# Mutating a minibinder against the bacteriophage P22 tailspike N-terminal region

The target is the N-terminal region of a bacteriophage P22 tailspike from an uncultured Caudovirales phage.

Target sequence: MSALSVEPPYPAFADADGQPLEDGYIWIGTVNLNPITNPIVAYWDDALTITAVQPIRTSGGYPVYQGTPSRIYTNSDYSIQVQNKNATVVYTSLNGNAFPGSAGNLFANATGTGTQTVFSVAFVPSLIYINGVYQNQNTYTLAGGNVTFSQAPPFNSIIEFVF

Starting binder sequence: SDDYEIVFNITQDQDGEFLVFAYLRINGDQNSVIPIEQSEEMSKKLKEIAKELEKEYDLEKLSQEEINKLFEEKFFN

Structure prediction before any mutation:
């Protein structure tokens, strides 16, 4: 026997002032990449058969499909950016499925630029990988919410922080 | 120094009407884009440009660089 939670039937999006987001734009993309320029296929149904045209619009704070508040589905991890009607960013997440505080490992990714050495992190990483290659802890420093690499990670490399 | 370019992103709503957005892209990096704020007037102008260009071109076959050039010519003329 397990308790059931009472959840809203549809996701609700707010603007920067906490009001229901009206005429907004929702962009959904490849996890850890900018979703505007790296879109993935999103769906209006849990069977993943009705594709959602992006950007997804909001009305009264809800994503709408053919004028009806609806739930958005993906078949993968995703990034998300939410904009108001003027394309001003309300918020963004490189991983919309992140669940902080659960048992198990937390991961965050960043992309190497070839020149950037300082990367902001939400938590102190225990391990760092670049393109799947473990980085010896003497090749970077941790201070003040930042990881500083002794050498810039390569352009387009995938930096994985394990917490 | 950084190299900035304006990218015009042509999308369509679920009714097939154009929605056009503009971004600044830094050093050609697809992850280094900054959305440009769009008034209602700007959004209408961009939509009308897309409609005009569709009359002369198959937009699906143009490269992003070709799209940017055509939009810049119409938007800033």
């Amino acid at each position: 026997m397990s308790a059931l939670s009472v959840e809203p039937p549809y996701p609700a999006f707010a603007d920067a002032d906490g009001q229901p987001l009206e005429d907004g734009y929702i962009w959904i993309g490849t996890v850890n990449l900018n979703p505007i320029t790296n879109p993935i296929v999103a769906y209006w149904d849990d069977a993943l058969t009705i594709t959602a045209v992006q950007p997804i619009r909001t009305s009264g704070g809800y994503p709408v499909y053919q004028g009806t508040p609806s739930r958005i589905y993906t078949n993968s991890d995703y990034s998300i950016q939410v904009q108001n009607k003027n394309a001003t960013v309300v918020y963004t997440s490189l991983n919309g499925n992140a669940f902080p505080g659960s048992a198990g490992n937390l991961f965050a990714n960043a992309t190497g630029t070839g020149t950037q050495t300082v990367f902001s992190v939400a938590f102190v990483p225990s391990l760092i990988y670049i393109n799947g290659v473990y980085q010896n802890q003497n090749t970077y420093t941790l201070a003040g919410g930042n990881v500083t690499f002794s050498q810039a990670p390569p352009f387009n490399s995938i930096i994985e922080f394990v917490f | 120094s950084d190299d900035y370019e304006i990218v015009f992103n042509i999308t369509q709503d679920q009714d097939g009407e154009f929605l056009v957005f503009a971004y600044l892209r830094i050093n050609g990096d697809q992850n280094s884009v900054i959305p440009i704020e769009q008034s209602e007037e700007m959004s209408k102008k961009l939509k009308e440009i897309a409609k005009e260009l569709e009359k002369e071109y198959d937009l699906e076959k143009l490269s992003q660089e070709e799209i940017n050039k055509l939009f810049e010519e119409k938007f800033f003329n």

All structures and binding changes described here are computed predictions, not measurements.

## Trial 1: Pro35Asn

With Pro35Asn, the binder's predicted association with the target deteriorates. Pro35, in the binder's third strand, rests against target Val89. Asparagine keeps that contact and adds hydrogen bonds to target Gln81 and the Ala87 backbone. Elsewhere, binder Thr11 trades its packing against target Trp27 and Pro55 for a hydrogen bond to the Gln54 backbone. The new bonds may not repay the lost packing, and the starting design remains the parent.

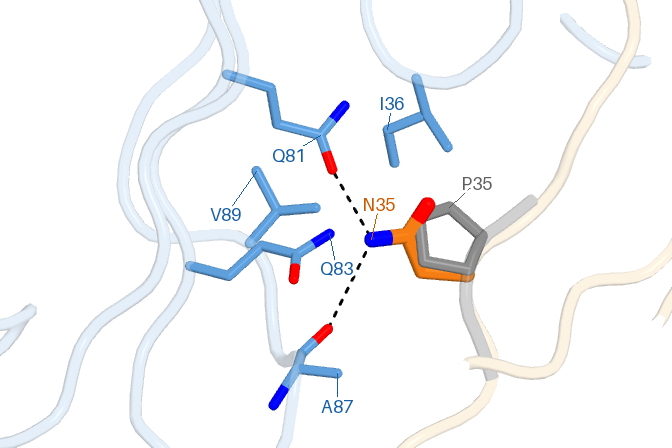
Pro35Asn near target Gln81, Ala87 and Val89, with the old binder laid onto the new pose (old side chain gray, new orange, target blue). These views use one predicted model apiece and draw its polar contacts as dashes; a bond that most other predictions lack is treated as absent in the text.

## Trial 2: Gln14Met

Gln14Met is predicted to reduce affinity sharply. Gln14, in a binder loop, lies against target Gln66 and hydrogen-bonds to its backbone. Methionine has similar reach but lacks the amide, which may explain why the variant cannot be placed reliably on the target.

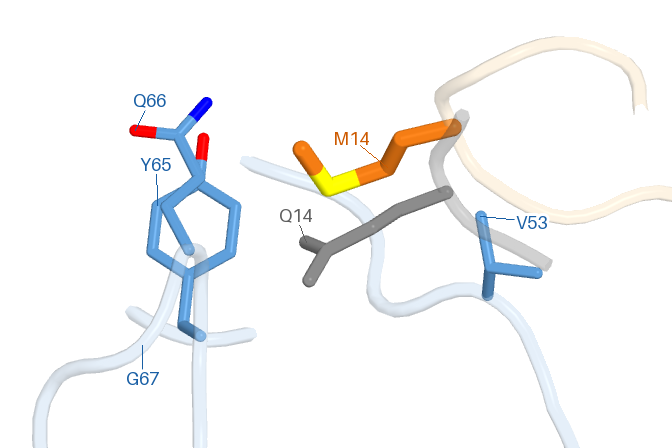
Gln14Met laid onto the parent's pose, near target Val53, Tyr65 and Gln66.

## Trial 3: Val33Ile

Once Val33Ile is made, the modelled interaction is strengthened. Val33, in the binder's third strand, touches target Asn34 and Thr37. Isoleucine keeps both and also reaches Ile36 in the same target loop. Its extra carbon probably fills a small hydrophobic gap while preserving the β-branching that suits a strand. This variant becomes the parent.

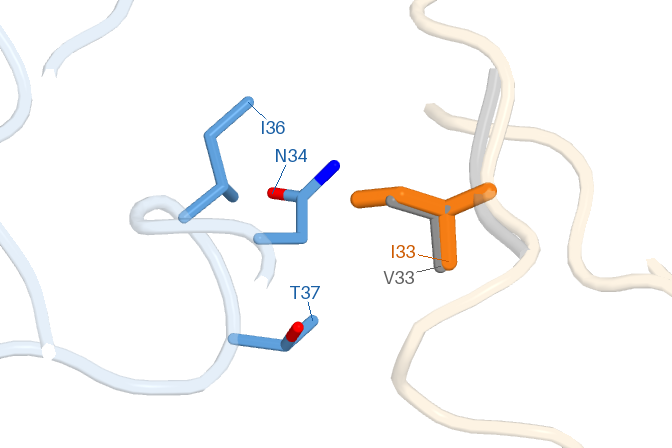
Val33Ile beside target Asn34, Ile36 and Thr37.

## Trial 4: Gln30Asp

With Gln30Asp, predicted association holds about steady. Either residue in this binder loop sits against target Thr37 and hydrogen-bonds to it through the binder's backbone. A main-chain bond can survive a side-chain swap, which likely explains the tolerance. The parent keeps Gln30.

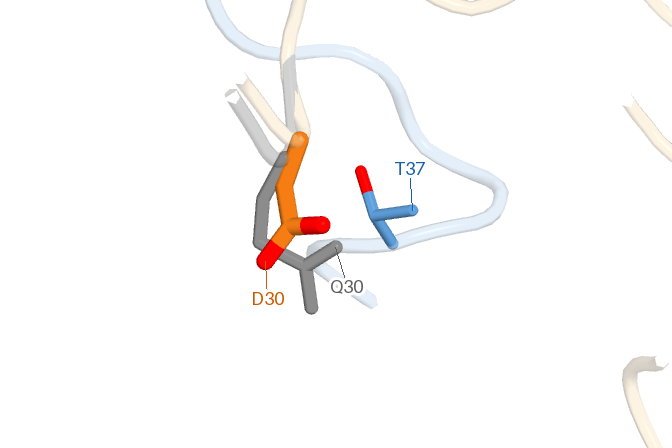
Gln30Asp beside target Thr37.

## Trial 5: Asn31Phe

Asn31Phe is computed to be strongly affinity-reducing. Asn31, in a binder loop, hydrogen-bonds to target Asn38 and the Asn34 backbone. A bulky phenyl ring can form neither bond, a plausible reason that no dependable binding arrangement emerges.

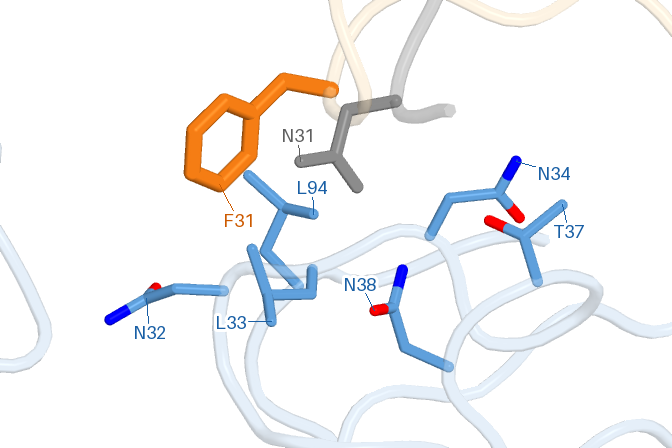
Asn31Phe near target Leu33, Asn34 and Asn38.

## Trial 6: Tyr23Leu

Once Tyr23Leu is made, the predicted interaction is badly undermined. Tyr23, in the binder's second strand, lies against target Ile36 and Thr37. The variant's placement is uncertain, perhaps because leucine lacks the reach and flat face needed to cover this loop.

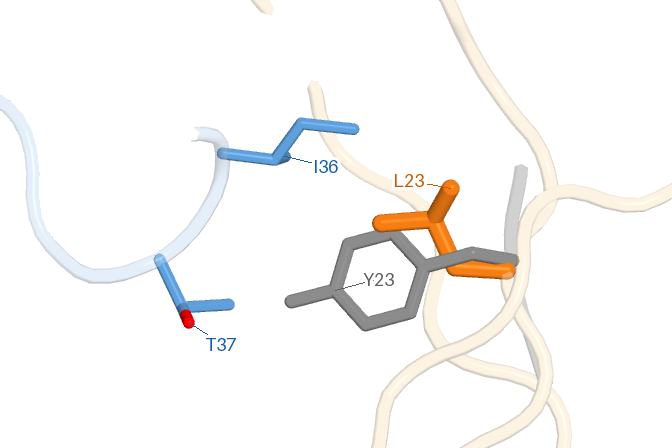
Tyr23Leu beside target Ile36 and Thr37.

## Trial 7: Glu37His

With Glu37His, modelled association deteriorates sharply. Glu37, in a binder loop, only grazes target Asn86 and Thr88. Histidine settles against Asn86, and binder Thr11 gains a hydrogen bond to the target's Gln54 backbone. These contacts do not explain the decline.

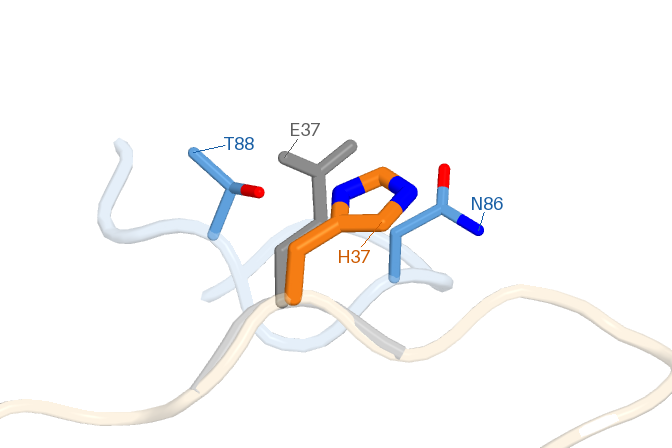
Glu37His near target Asn86 and Thr88.

## Trial 8: Gln14Glu

Gln14Glu is predicted to enhance affinity. In the current parent, Gln14 touches target Tyr65 and hydrogen-bonds to the backbones of Val64 and Gln66. Glutamate keeps the Gln66 bond, gives up the others and lies against target Val53. A carboxylate is a strong acceptor for a backbone NH, so the quality of the remaining bond may account for the gain. The new parent carries Ile33 and Glu14.

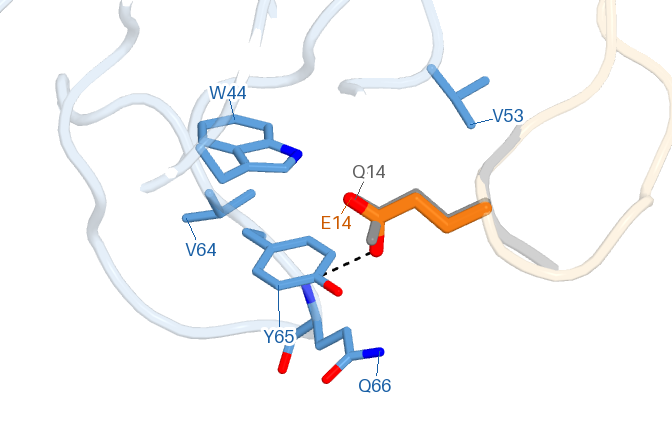
Gln14Glu among target Val53, Val64, Tyr65 and Gln66.

## Trial 9: Gln12Trp

Once Gln12Trp is made, the computed interaction is greatly weakened. Gln12, in the binder's first strand, only brushes target Val53 and Gln54, and the tryptophan variant has no trustworthy placement. Such faint contacts offer little explanation, although the large ring might disturb the binder's own strand.

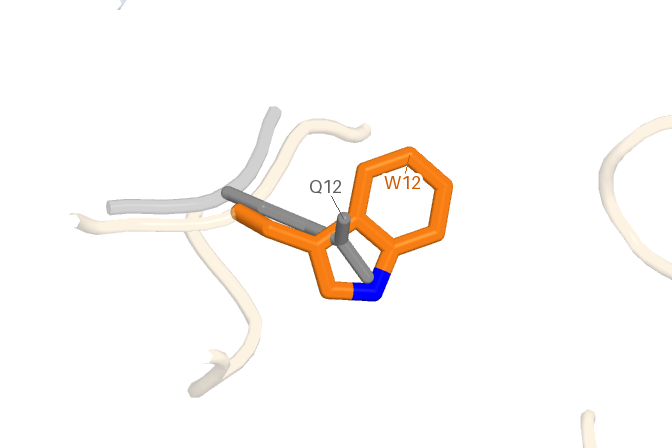
Gln12Trp laid onto the parent's pose, with no target residue close enough to be drawn.

## Trial 10: Phe21Ile

With Phe21Ile, predicted association falls steeply. Phe21, in the binder's second strand, nestles against target Tyr25, Trp27 and Pro55, a patch of rings well suited to an aromatic partner. Isoleucine is hydrophobic but probably too small to span it, and the modelled complex becomes unreliable.

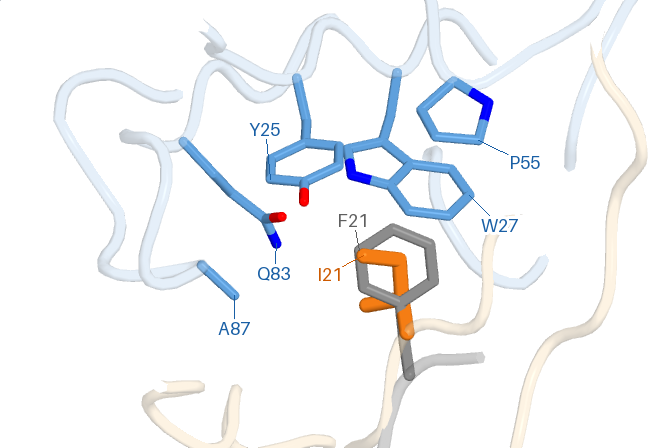
Phe21Ile facing target Tyr25, Trp27 and Pro55.

## Trial 11: Asn31His

Asn31His is expected to reduce affinity greatly. In this parent, Asn31 touches target Leu33 as well as bonding to Asn34 and Asn38. Histidine retains only the Leu33 contact, and binder Thr11 loses target Trp27. Polarity alone seems insufficient: the bonds probably depend on the geometry of asparagine's short amide.

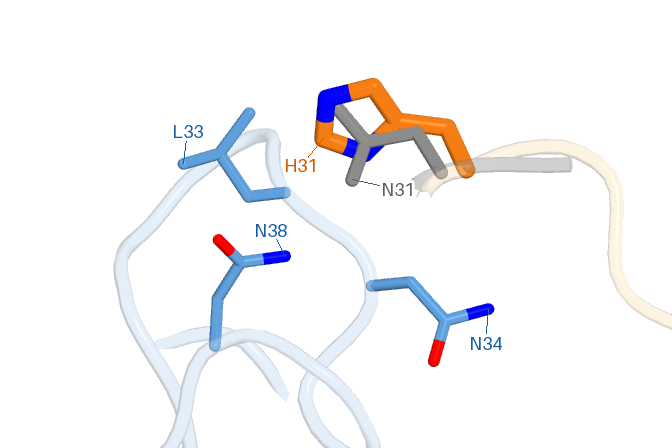
Asn31His beside target Leu33, Asn34 and Asn38.

## Trial 12: Ile36Gln

Once Ile36Gln is made, the predicted interaction is severely undermined. Ile36, in a binder loop, makes only glancing contact with target Asn86 and Ala87, yet the glutamine variant cannot be positioned with confidence. The contacts do not account for this; isoleucine may support the binder's own fold.

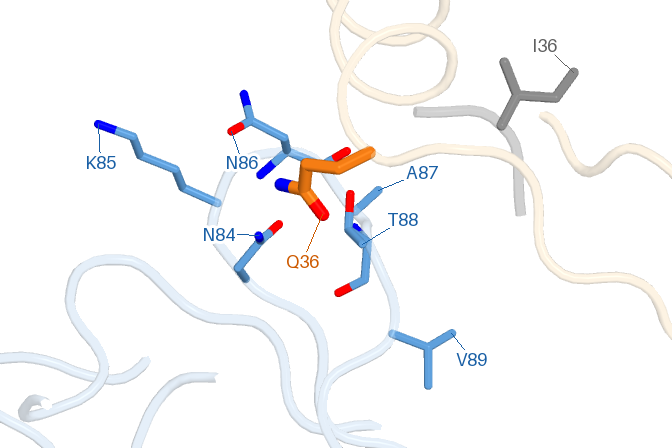
Ile36Gln laid onto the parent's pose, near target Asn86 and Ala87.

## Trial 13: Phe21Val

With Phe21Val, computed association deteriorates sharply. Valine offers even less surface than isoleucine to replace the ring against target Tyr25, Trp27 and Pro55, and again no credible complex results. Both substitutions suggest that this patch needs a broad side chain.

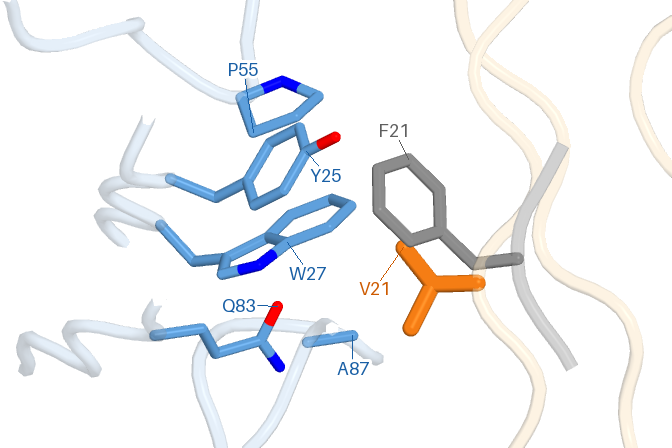
Phe21Val facing target Tyr25, Trp27 and Pro55.

## Trial 14: Thr11Ile

Thr11Ile is modelled as strongly affinity-reducing. At this position in the binder's first strand, both residues contact target Trp27 and Pro55. However, binder Glu14 loses its hydrogen bond to the target's Gln66 backbone. The larger side chain may shift the nearby loop, so extra hydrophobic bulk here could carry a cost elsewhere.

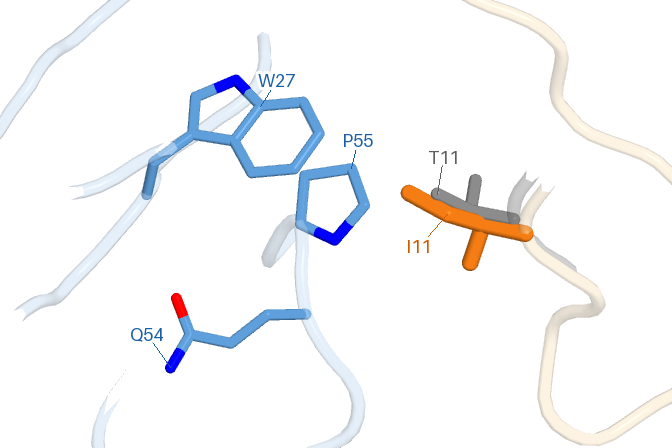
Thr11Ile near target Trp27, Gln54 and Pro55, with the old binder laid onto the new pose.

## Trial 15: Glu14Arg

Once Glu14Arg is made, the predicted interaction is far weaker. Glu14 touches target Val53 and bonds to the Gln66 backbone. Arginine is longer and positively charged, and its side chain donates hydrogen bonds rather than accepting them. That mismatch may be why the binder's position becomes uncertain.

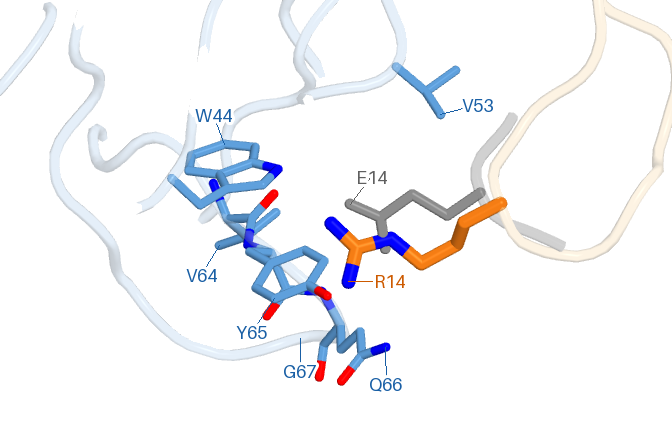
Glu14Arg laid onto the parent's pose, near target Val53, Tyr65 and Gln66.

## Trial 16: Ser39Ala

With Ser39Ala, modelled association drops steeply. Ser39, in a binder loop, only skims target Asn86, but without its hydroxyl no reliable complex is found. The contacts leave this unexplained. Serine might help shape the loop in which binder Gln38 hydrogen-bonds to target Asn86.

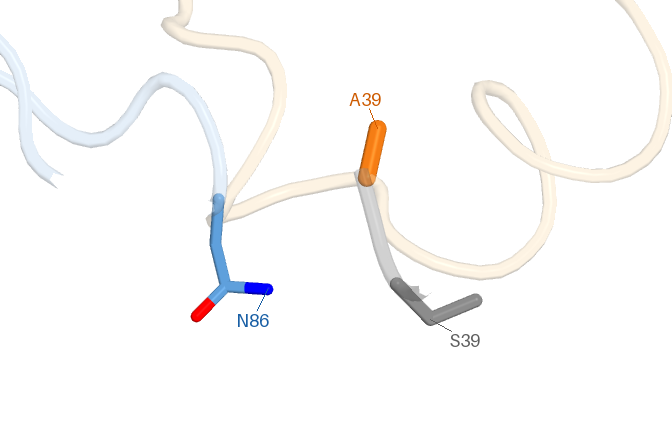
Ser39Ala laid onto the parent's pose, near target Asn86.

## Trial 17: Asn31Arg

Asn31Arg is predicted to be strongly affinity-reducing. Arginine loses asparagine's hydrogen bonds and its contact with target Leu33, merely grazing Asn34. Binder Thr11 also loses target Trp27, and binder Tyr23 loses target Thr37. Like phenylalanine and histidine, arginine seems too large for a site that suits a compact amide.

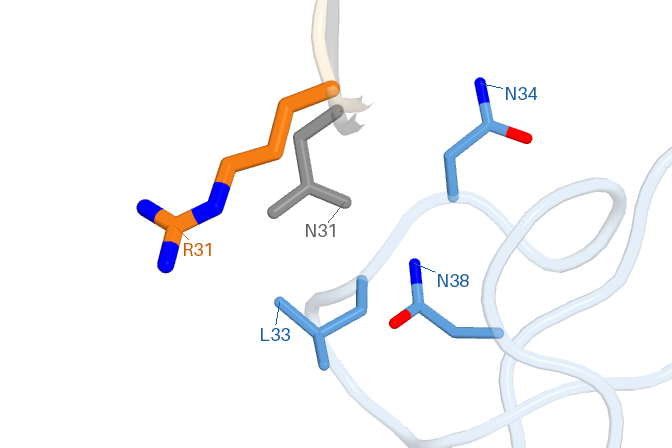
Asn31Arg near target Leu33, Asn34 and Asn38.

## Trial 18: Ile33Phe

Once Ile33Phe is made, the computed interaction is heavily undermined. Ile33 fits against target Asn34, Ile36 and Thr37, whereas the phenylalanine variant has no dependable placement. The space apparently welcomes one carbon more than valine, but not a rigid ring.

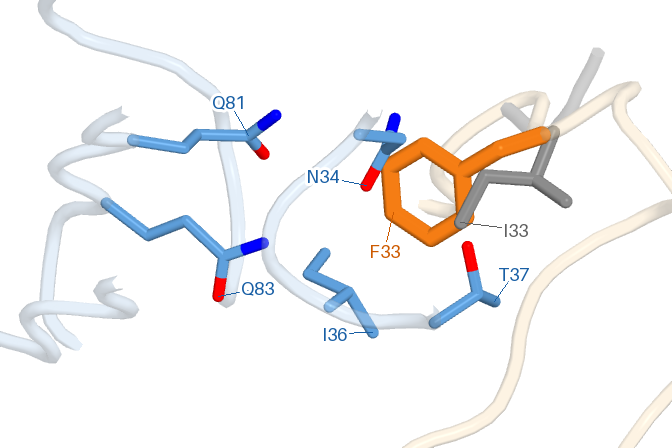
Ile33Phe laid onto the parent's pose, near target Asn34, Ile36 and Thr37.

## Trial 19: Glu14Val

With Glu14Val, predicted association deteriorates greatly. Valine could in principle pair with target Val53, but its side chain cannot hydrogen-bond to the Gln66 backbone, and the modelled complex is unreliable. Methionine, arginine and valine all lack the side-chain oxygen that glutamine and glutamate offer as an acceptor.

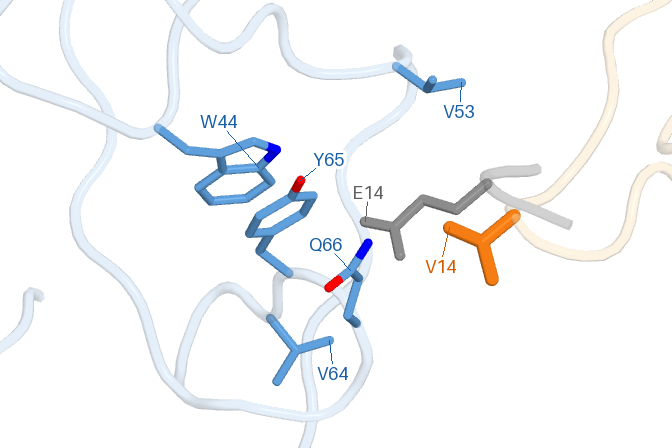
Glu14Val laid onto the parent's pose, near target Val53, Tyr65 and Gln66.

## The final design

The best design carries Gln14Glu/Val33Ile. It is predicted to bind better than the starting binder, and its interface is modelled with confidence.

Final binder sequence: SDDYEIVFNITQDEDGEFLVFAYLRINGDQNSIIPIEQSEEMSKKLKEIAKELEKEYDLEKLSQEEINKLFEEKFFN

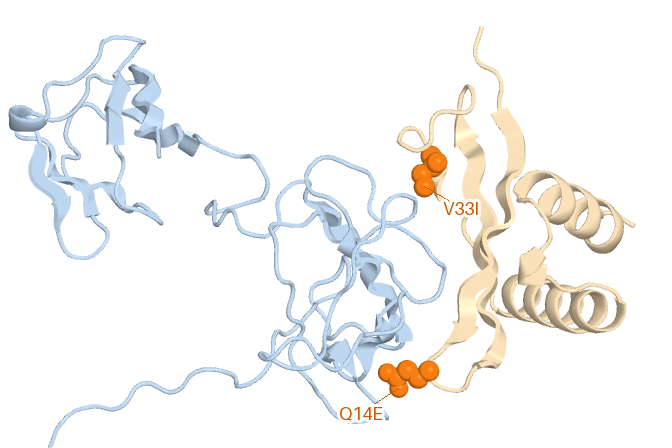
The final complex, with the target pale blue, the binder pale orange and the side chains changed by Gln14Glu/Val33Ile as orange spheres.

## What this target wants from a binder

The predictions favor aromatic residues on the binder's second strand: Phe21 against target Tyr25, Trp27 and Pro55, and Tyr23 against target Ile36 and Thr37. Beside them, small Thr11 suits target Trp27 and Pro55, while medium-sized, branched Ile33 suits the loop around target Ile36. Binder Pro35 is preferred to asparagine against target Val89.

The favored polar contacts are specific. Binder position 14 does best with glutamate, bonding to the target's Gln66 backbone, and position 31 with asparagine, bonding to target Asn34 and Asn38. Position 30 bonds through its main chain and tolerates glutamine or aspartate. Binder Leu19 and Gln38 also contact the target, at Pro55 and Asn86 respectively, but remain untested.

The predictions argue against shrinking the aromatics, adding bulk at positions 11 and 31, placing a ring at 33 or removing the acceptor at 14. They also favor keeping binder Gln12, Ile36, Glu37 and Ser39: these residues hardly contact the target, yet the substitution tried at each causes a large predicted loss.